A methionine with an accessible backbone sits on a β-strand of the target, [ribosomal protein bS18]-alanine N-acetyltransferase, in a site shared with acidic residues and a tyrosine-bearing loop. The binder is a nanobody whose CDR3 runs along this strand, with CDR1 beside the loop and CDR2 on neighbouring surfaces. All structures and effects described here are predictions, and none has been checked by experiment.

Target sequence: MRDLRWTDLPELSLLEADLFPDDAWAQETWWAELAARPRRSYVVEEQDGRVAGYAGVDLGGDVADVMTMAVAPAAQGRGLGRRLLDELVARAAADHAAYLMLEVREDNGPARRLYETRGFELLTVRRRYYQPGDVDAHVMRLDLTGGTA

Starting nanobody: EVQLVESGGGLVQPGGSLRLSCAASGFNDDFYSMYWVRQAPGKGLEWVATISGYTGRTYYVDSVKGRFTISRDNAKKSLYLQMNSLRAEDTAVYYCARDQVVFSDDGVSFKRKIYRGQGTLVTVSS

In silico complex, binder last:
Amino acid sequence: MRDLRWTDLPELSLLEADLFPDDAWAQETWWAELAARPRRSYVVEEQDGRVAGYAGVDLGGDVADVMTMAVAPAAQGRGLGRRLLDELVARAAADHAAYLMLEVREDNGPARRLYETRGFELLTVRRRYYQPGDVDAHVMRLDLTGGTA
Amino acid sequence: EVQLVESGGGLVQPGGSLRLSCAASGFNDDFYSMYWVRQAPGKGLEWVATISGYTGRTYYVDSVKGRFTISRDNAKKSLYLQMNSLRAEDTAVYYCARDQVVFSDDGVSFKRKIYRGQGTLVTVSS
Repeated sequence: MRDLRWTDLPELSLLEADLFPDDAWAQETWWAELAARPRRSYVVEEQDGRVAGYAGVDLGGDVADVMTMAVAPAAQGRGLGRRLLDELVARAAADHAAYLMLEVREDNGPARRLYETRGFELLTVRRRYYQPGDVDAHVMRLDLTGGTA
Repeated sequence: EVQLVESGGGLVQPGGSLRLSCAASGFNDDFYSMYWVRQAPGKGLEWVATISGYTGRTYYVDSVKGRFTISRDNAKKSLYLQMNSLRAEDTAVYYCARDQVVFSDDGVSFKRKIYRGQGTLVTVSS
């Protein structure tokens, strides 16, 4: 696990286009995110010399927000999502955030269980948030103020 | 469709005040964290202020603390930036912004898609 670098952007752009064909971040967005360090904090996991996944968190206040967690298709099913999440939690805690926030689709049972096991609690539901199919989003919060969960 | 429309920019003297407004539409739910960013001539985007959607807490870049106040009105789906004691370095196009989480097709990966309006120009000049 290492910090995301400007030199990662070409590889990340290809991966983003594969994972988010309609919603990939433009290069200008990535440049703005990296220029906003340390408030915007991004990590990369490499496997076999290639980006296997990346994640980012907004650290600018009491409430930290997960900006992204992305796992390359070839690296899925190997616990990388959990390792990325653990790194973001560690960064939020080191920045003394009170809470870490994320969102998950209601129909994503495995992700919901991962977050619940990590100590995230349901805060609210955004109805019909994801289209097509009118899938609700669960907004989940990890409390960092009381010590470990 | 999602739409963010900023207004309230203009020409103002150093030490003056402006209030920026942002009308949000096309979101299907409660307001999220919303924020203001700005772009000075020839510069990149700079984050200015955030208001948390859940706690209501506000956060500011150091250069505007004590001078700017971010607020929102959930009933009107509006975001505001009260700018006081304006300085020449505050000259910029100001954008309101929010995000929406999107997922990859298999749901394993996600990201925040950032929406920004067209911006409103603030010029601080003698």

Numbering is sequential along each chain and follows no antibody scheme. Replacements are always in the binder, and each mutant is built on and compared with the best design so far.

The first mutant carries D29F and Y32R in CDR1. D29 forms a salt bridge with target R126, and Y32 hydrogen-bonds to target R126 and Y129. The pair is predicted to weaken binding, and the starting design stays. No reliable structure emerges, but removing an acid and adding a base beside an arginine is plausibly unfavourable.

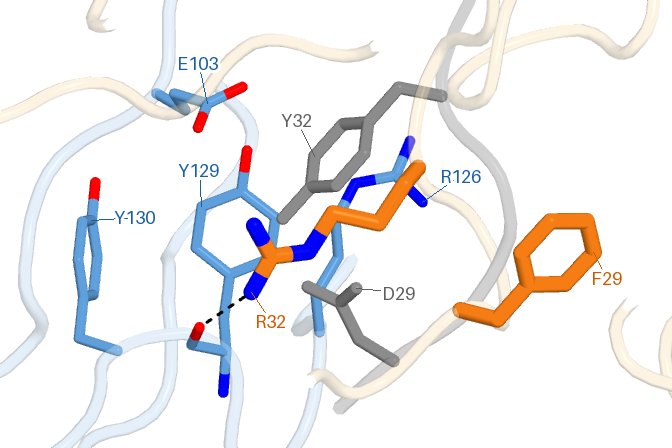
D29F and Y32R near target R126 and Y129, with old side chains gray, new ones orange and target residues blue. In every panel, a dashed line is a polar contact in that particular model; a bond that most other predictions lack is treated as absent in the text.

S52I changes a CDR2 serine that grazes target V63, and F103L changes a CDR3 ring resting on target V104, R105 and Y130. The predicted effect on affinity is detrimental. The mutant's placement is uncertain, so contacts cannot explain the loss, though leucine may fill the ring's space poorly.

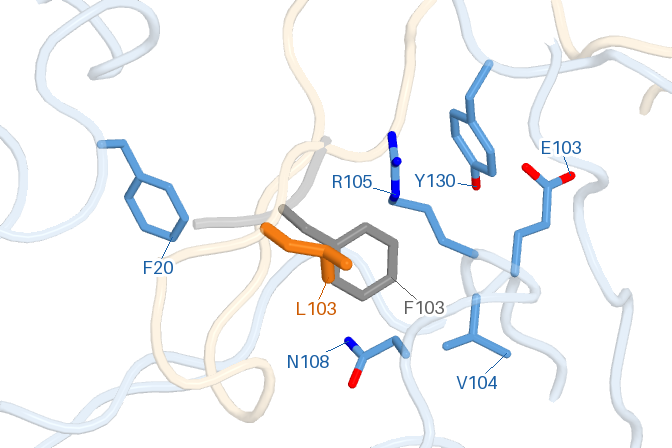
F103L beside target V104, R105 and Y130.

Y32R is next paired with V101T in CDR3. Y32 lies on target R126 and Y129, while V101 leans on target E103 and bonds to Y129 through its backbone. Introducing both is expected to leave binding about the same, and neither is kept. The geometry is unresolved, but the result suggests that Y32R need not be costly in the starting design.

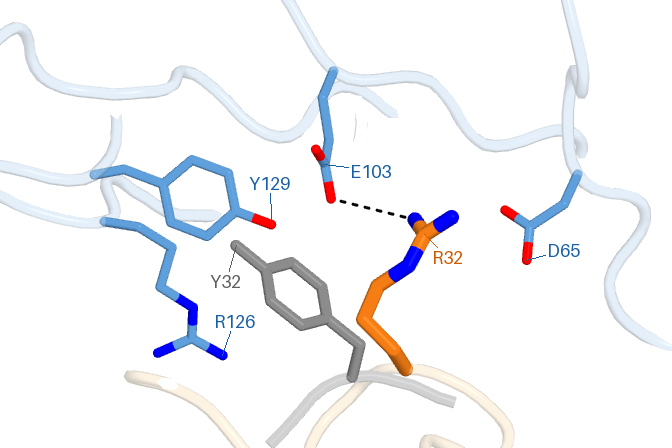
Y32R with target E103, R126 and Y129.

F31D replaces a CDR1 residue with no lasting target contact, and S52Y enlarges the serine next to target V63. Together they are predicted to strengthen binding greatly, and both are carried forward. The new side chains make only light contact, D31 with target R126 and Y52 with target D58, V63 and D65. Elsewhere, binder N28 and Q100 gain contacts along target R128 to Y130, while binder F103 leaves R105 and Y130. Better charge matching and space filling may help, but such faint direct contacts do not explain so large a gain.

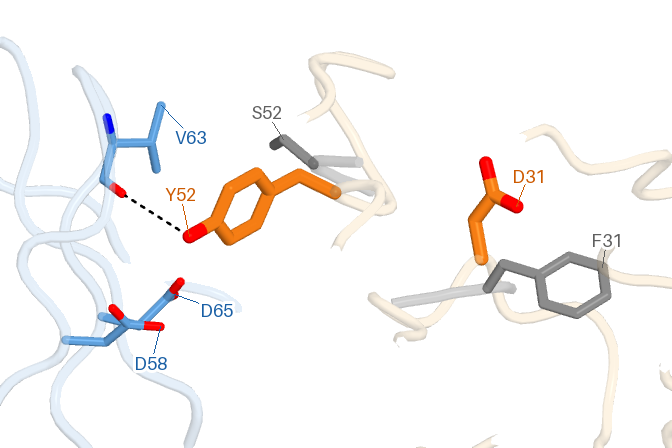
F31D and S52Y, shown with target D58, V63 and D65.

R57H alters the CDR2 salt-bridge partner of target D62. It comes with R112K, at a CDR3 arginine that lies on target M67 and hydrogen-bonds to the V66 backbone. The computed effect on affinity is unfavourable. H57 only skims target D62 and V63, while K112 gives up the V66 bond but gains a salt bridge to target D65 and a backbone bond to M67. The gains apparently fail to repay what the arginines provide.

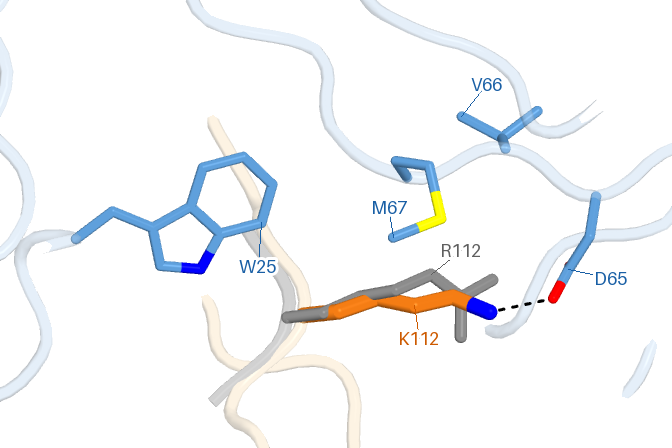
R112K among target W25, D65, V66 and M67.

Y32Q and F103N exchange two rings for amides, the first ring lying against target R126 and Y129, the second against target V104 and A111. Introducing them is predicted to lower binding sharply. There is no dependable model of the complex, though lost nonpolar surface is a reasonable guess at the cause.

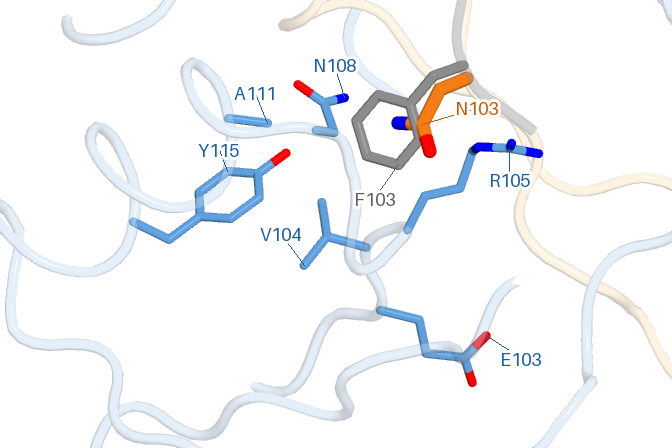
F103N near target V104, A111 and Y115.

Y32I, at the same tyrosine beside target R126 and Y129, is combined with F110R. Binder F110 covers the target strand from V66 to M69 and pairs with its backbone. These replacements are predicted to weaken binding severely. The mutant cannot be placed with confidence. A charge may be hard to accommodate where the phenyl ring sits, but Y32I could also contribute.

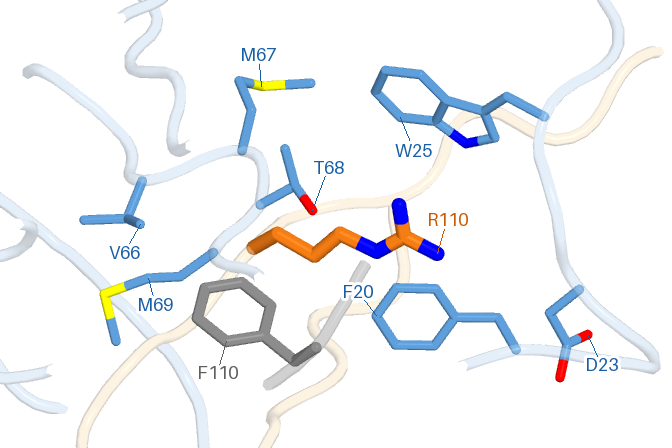
F110R overlaid on the earlier design's structure, with target W25 and V66 to M69.

D30E lengthens a CDR1 acid that has no regular partner. V101T adds a hydroxyl to a residue that touches target E103 and uses its backbone to bond to E103 and Y130. The expected effect on affinity is strongly detrimental. No trustworthy contacts are available to explain it. V101T also appears in the earlier neutral mutant, so the cause may be D30E, the changed background or their combination.

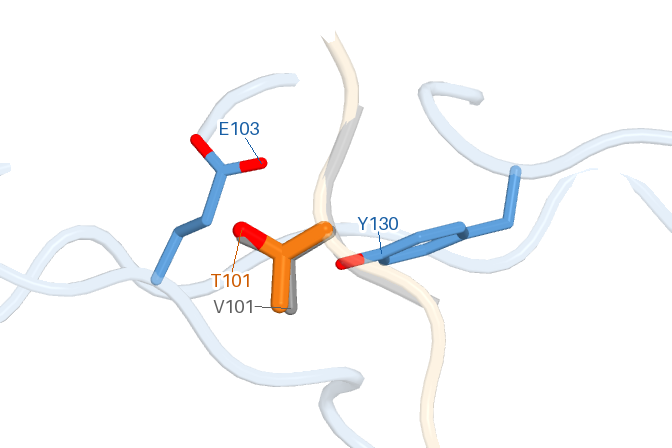
V101T beside target E103 and Y130.

F103Y and V108I each enlarge a CDR3 side chain slightly. F103 rests on target V104 and A111, and V108 only just reaches target M69, G81, P110 and L114. Introducing the pair is predicted to raise binding, and both join the best design so far. Y103 keeps the ring contacts and adds hydrogen bonds to target Y115 and the E103 backbone, while I108 settles onto the target helix at P110, A111 and L114. Either the added polar bonds or the closer nonpolar fit could account for the gain.

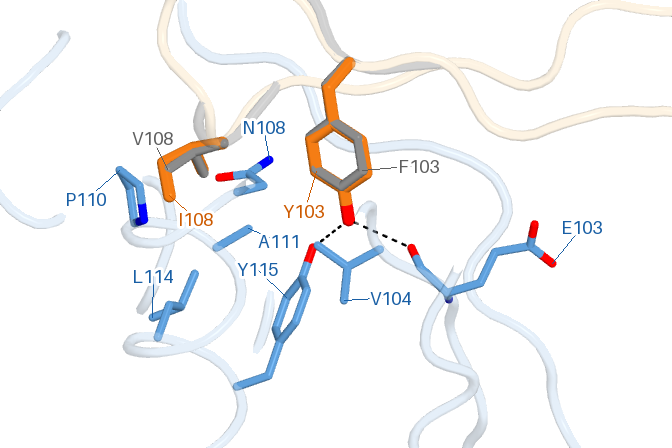
F103Y and V108I with target E103, P110, A111, L114 and Y115.

Y54D removes a CDR2 ring from target M101, L123 and T124, and V101A trims the valine on target E103. The two are predicted to weaken binding. D54 retains only T124, whereas A101 still touches E103 and makes backbone hydrogen bonds. A likely reason is that a short acid leaves the target's nonpolar methionine and leucine uncovered.

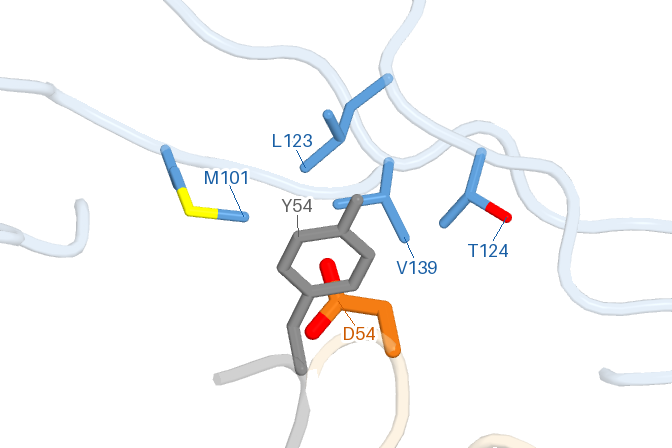
Y54D near target M101, L123, T124 and V139.

Y59T shortens a CDR2 residue lying against target R39, and D106I replaces a CDR3 acid hydrogen-bonded to target Q76. The modelled effect on affinity is detrimental. T59 merely brushes target G60, and I106 stays on Q76 but can bond only through its backbone. These losses seem to outweigh a new salt bridge between binder D31 and target R126.

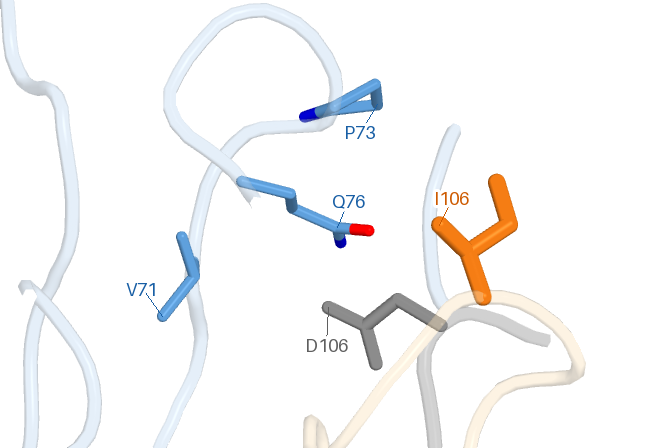
D106I beside target V71, P73 and Q76.

N28Q extends a CDR1 amide bonded to the backbone of target R128, and S104Y puts a ring where a CDR3 serine meets target L19 and F20. Introducing both is expected to lower binding. Q28 touches R128 without the hydrogen bond, and Y104 leaves L19 to lie on target F20 and bond to D23. The longer side chains may fit poorly where short ones already reach.

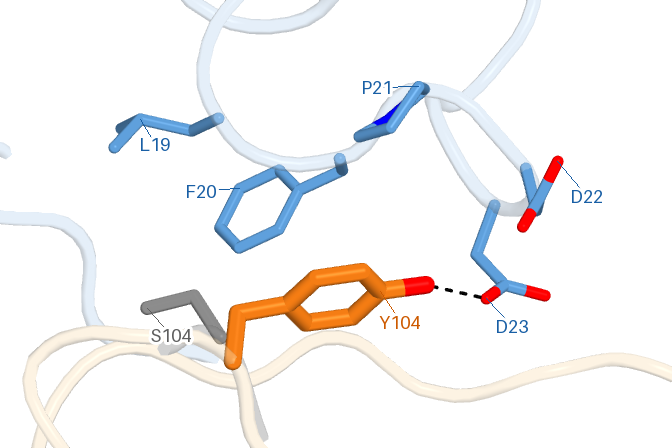
S104Y with target L19, F20 and D23.

Y52K replaces the tyrosine now hydrogen-bonded to target D58, and K113N replaces the CDR3 salt-bridge partner of target D23. This combination is predicted to weaken binding markedly. K52 forms salt bridges with target D58 and D65, and N113 hydrogen-bonds to target D23 and W25, but binder Q100, Y103 and I108 each lose some packing. The new ion pairs may not cover the cost of stripping water from their charges and loosening CDR3.

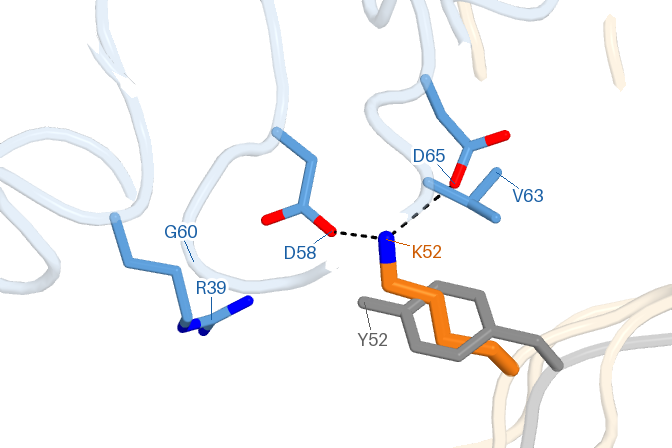
Y52K among target R39, D58, V63 and D65.

Y103W and K111W put two tryptophans in CDR3. Y103 bonds to target Y115 and the E103 backbone, while K111 lies along target F20, A24 and W25 and pairs with E16. The predicted effect on affinity is strongly detrimental. The binding geometry is uncertain, but the indoles may be too bulky, and they supply neither the hydroxyl nor the positive charge.

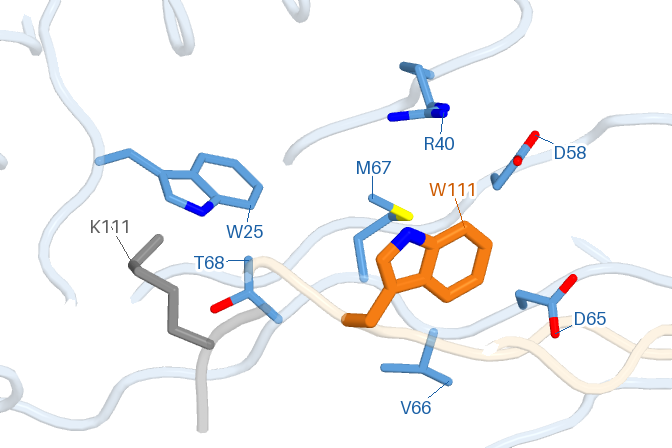
K111W overlaid on the earlier design's structure, with target W25, R40, D65 and M67.

Y54I changes the ring on target M101, L123 and T124, and S104G removes the side chain against target L19 and F20. Introducing them is predicted to raise binding, and both are kept. I54 covers target M101, L123 and V139, while G104 makes little contact. Binder D31 also gains a salt bridge to target R126, and binder R98 a hydrogen bond to target Y129. Isoleucine plausibly suits the nonpolar patch and glycine may let the loop relax, but their shares cannot be separated.

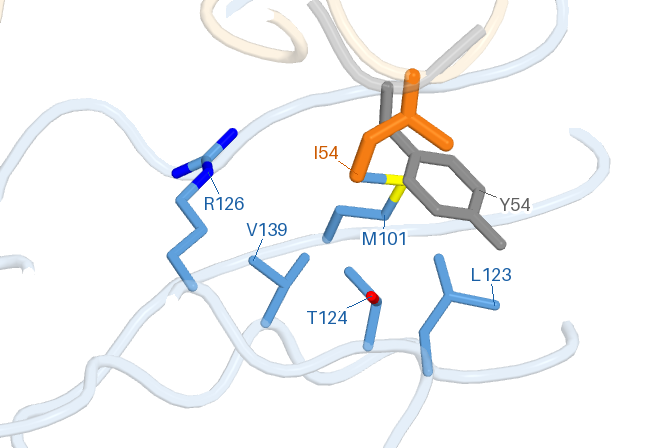
Y54I beside target M101, L123 and V139.

Y103F removes the hydroxyl bonded to target Y115 and the E103 backbone. R112Q replaces the arginine bonded to the backbone of target V66 and M67. The pair is predicted to weaken binding greatly, and it yields no convincing structure. Earlier designs dock with F103, which casts suspicion on the shorter, uncharged Q112 without isolating it.

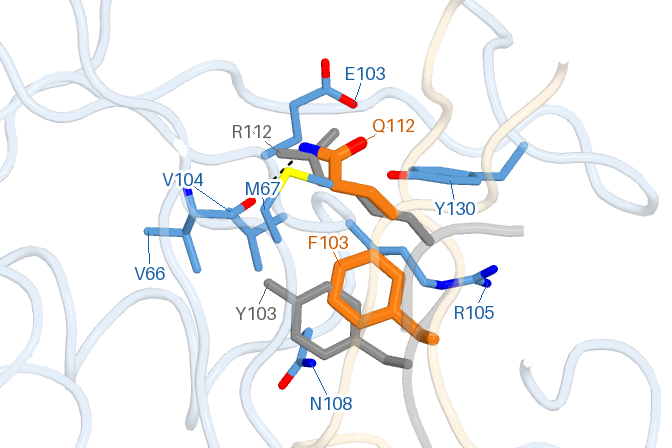
Y103F and R112Q with target V66, M67, E103 and V104.

D29N neutralizes an acid touching target R126, and F110R again replaces the ring on target V66 to M69. The computed effect on affinity is severely unfavourable. The new contacts cannot be established. Both mutants containing F110R fare very poorly, consistent with a need for a nonpolar side chain there, although each has a second replacement.

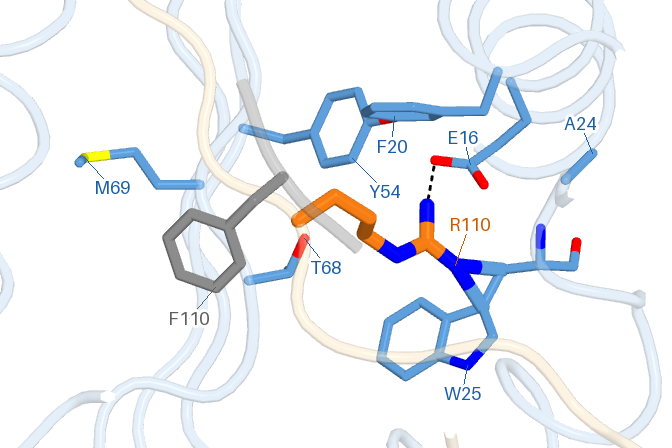
F110R near target F20, W25, T68 and M69.

Y52N shortens the tyrosine that now hydrogen-bonds to target R39 and D58, and V102R replaces a CDR3 valine against target D23. Introducing the two is expected to lower binding, so neither is kept. R102 gains a salt bridge to D23, but N52 finds no stable partner, and binder I54 and Y59 lose contact with target M101 and R39 respectively. The tyrosine's reach may help seat CDR2.

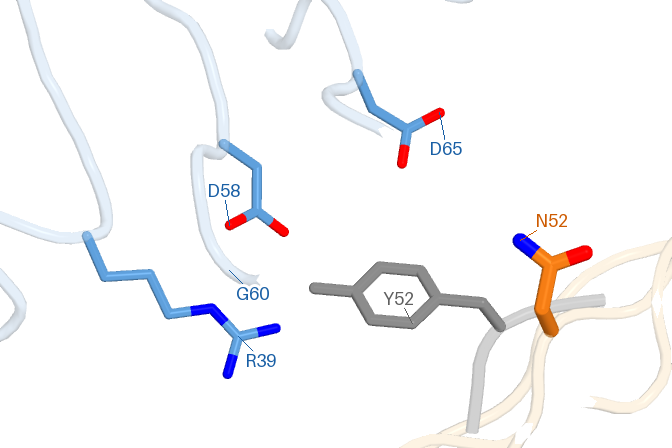
Y52N with target R39, D58, G60 and D65.

The best design overall carries F31D, S52Y, Y54I, F103Y, S104G and V108I. It is predicted to bind far better than the starting nanobody, with moderate confidence in the modelled interface.

Final sequence: EVQLVESGGGLVQPGGSLRLSCAASGFNDDDYSMYWVRQAPGKGLEWVATIYGITGRTYYVDSVKGRFTISRDNAKKSLYLQMNSLRAEDTAVYYCARDQVVYGDDGISFKRKIYRGQGTLVTVSS

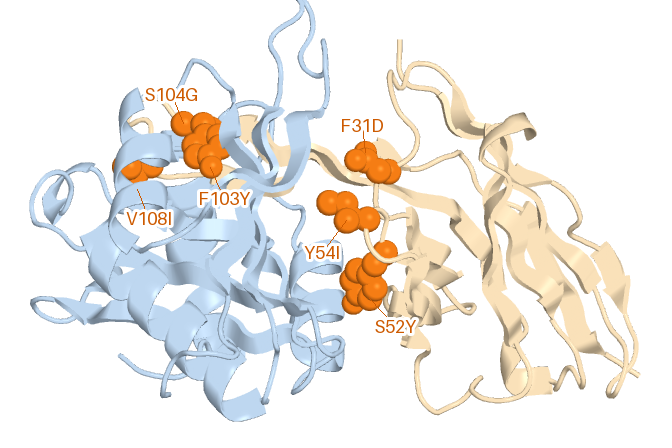
The final complex, with the target pale blue, the binder pale orange and side chains that differ from the start as orange spheres.

The predictions favour a binder whose CDR3 holds the target strand from V66 to M69, with phenylalanine at 110 and arginine at 112, while lysines at 111 and 113 face target E16 and D23. They favour tyrosine at binder position 103 to reach target Y115, isoleucine at 108 against the helix, and a very small residue at 104. In CDR2 they prefer tyrosine at 52 and 59, a nonpolar side chain at 54, and arginine at 57 opposite target D62. In CDR1 they prefer acids near target R126.

The predictions disfavour charge at binder positions 54 and 110, bulky rings at 104 and 111, and trading Y52 for lysine or asparagine. These preferences are inferred from paired replacements. Several mutants gain a salt bridge yet lose predicted affinity, so a new ion pair appears to be a poor exchange for established packing and hydrogen bonds.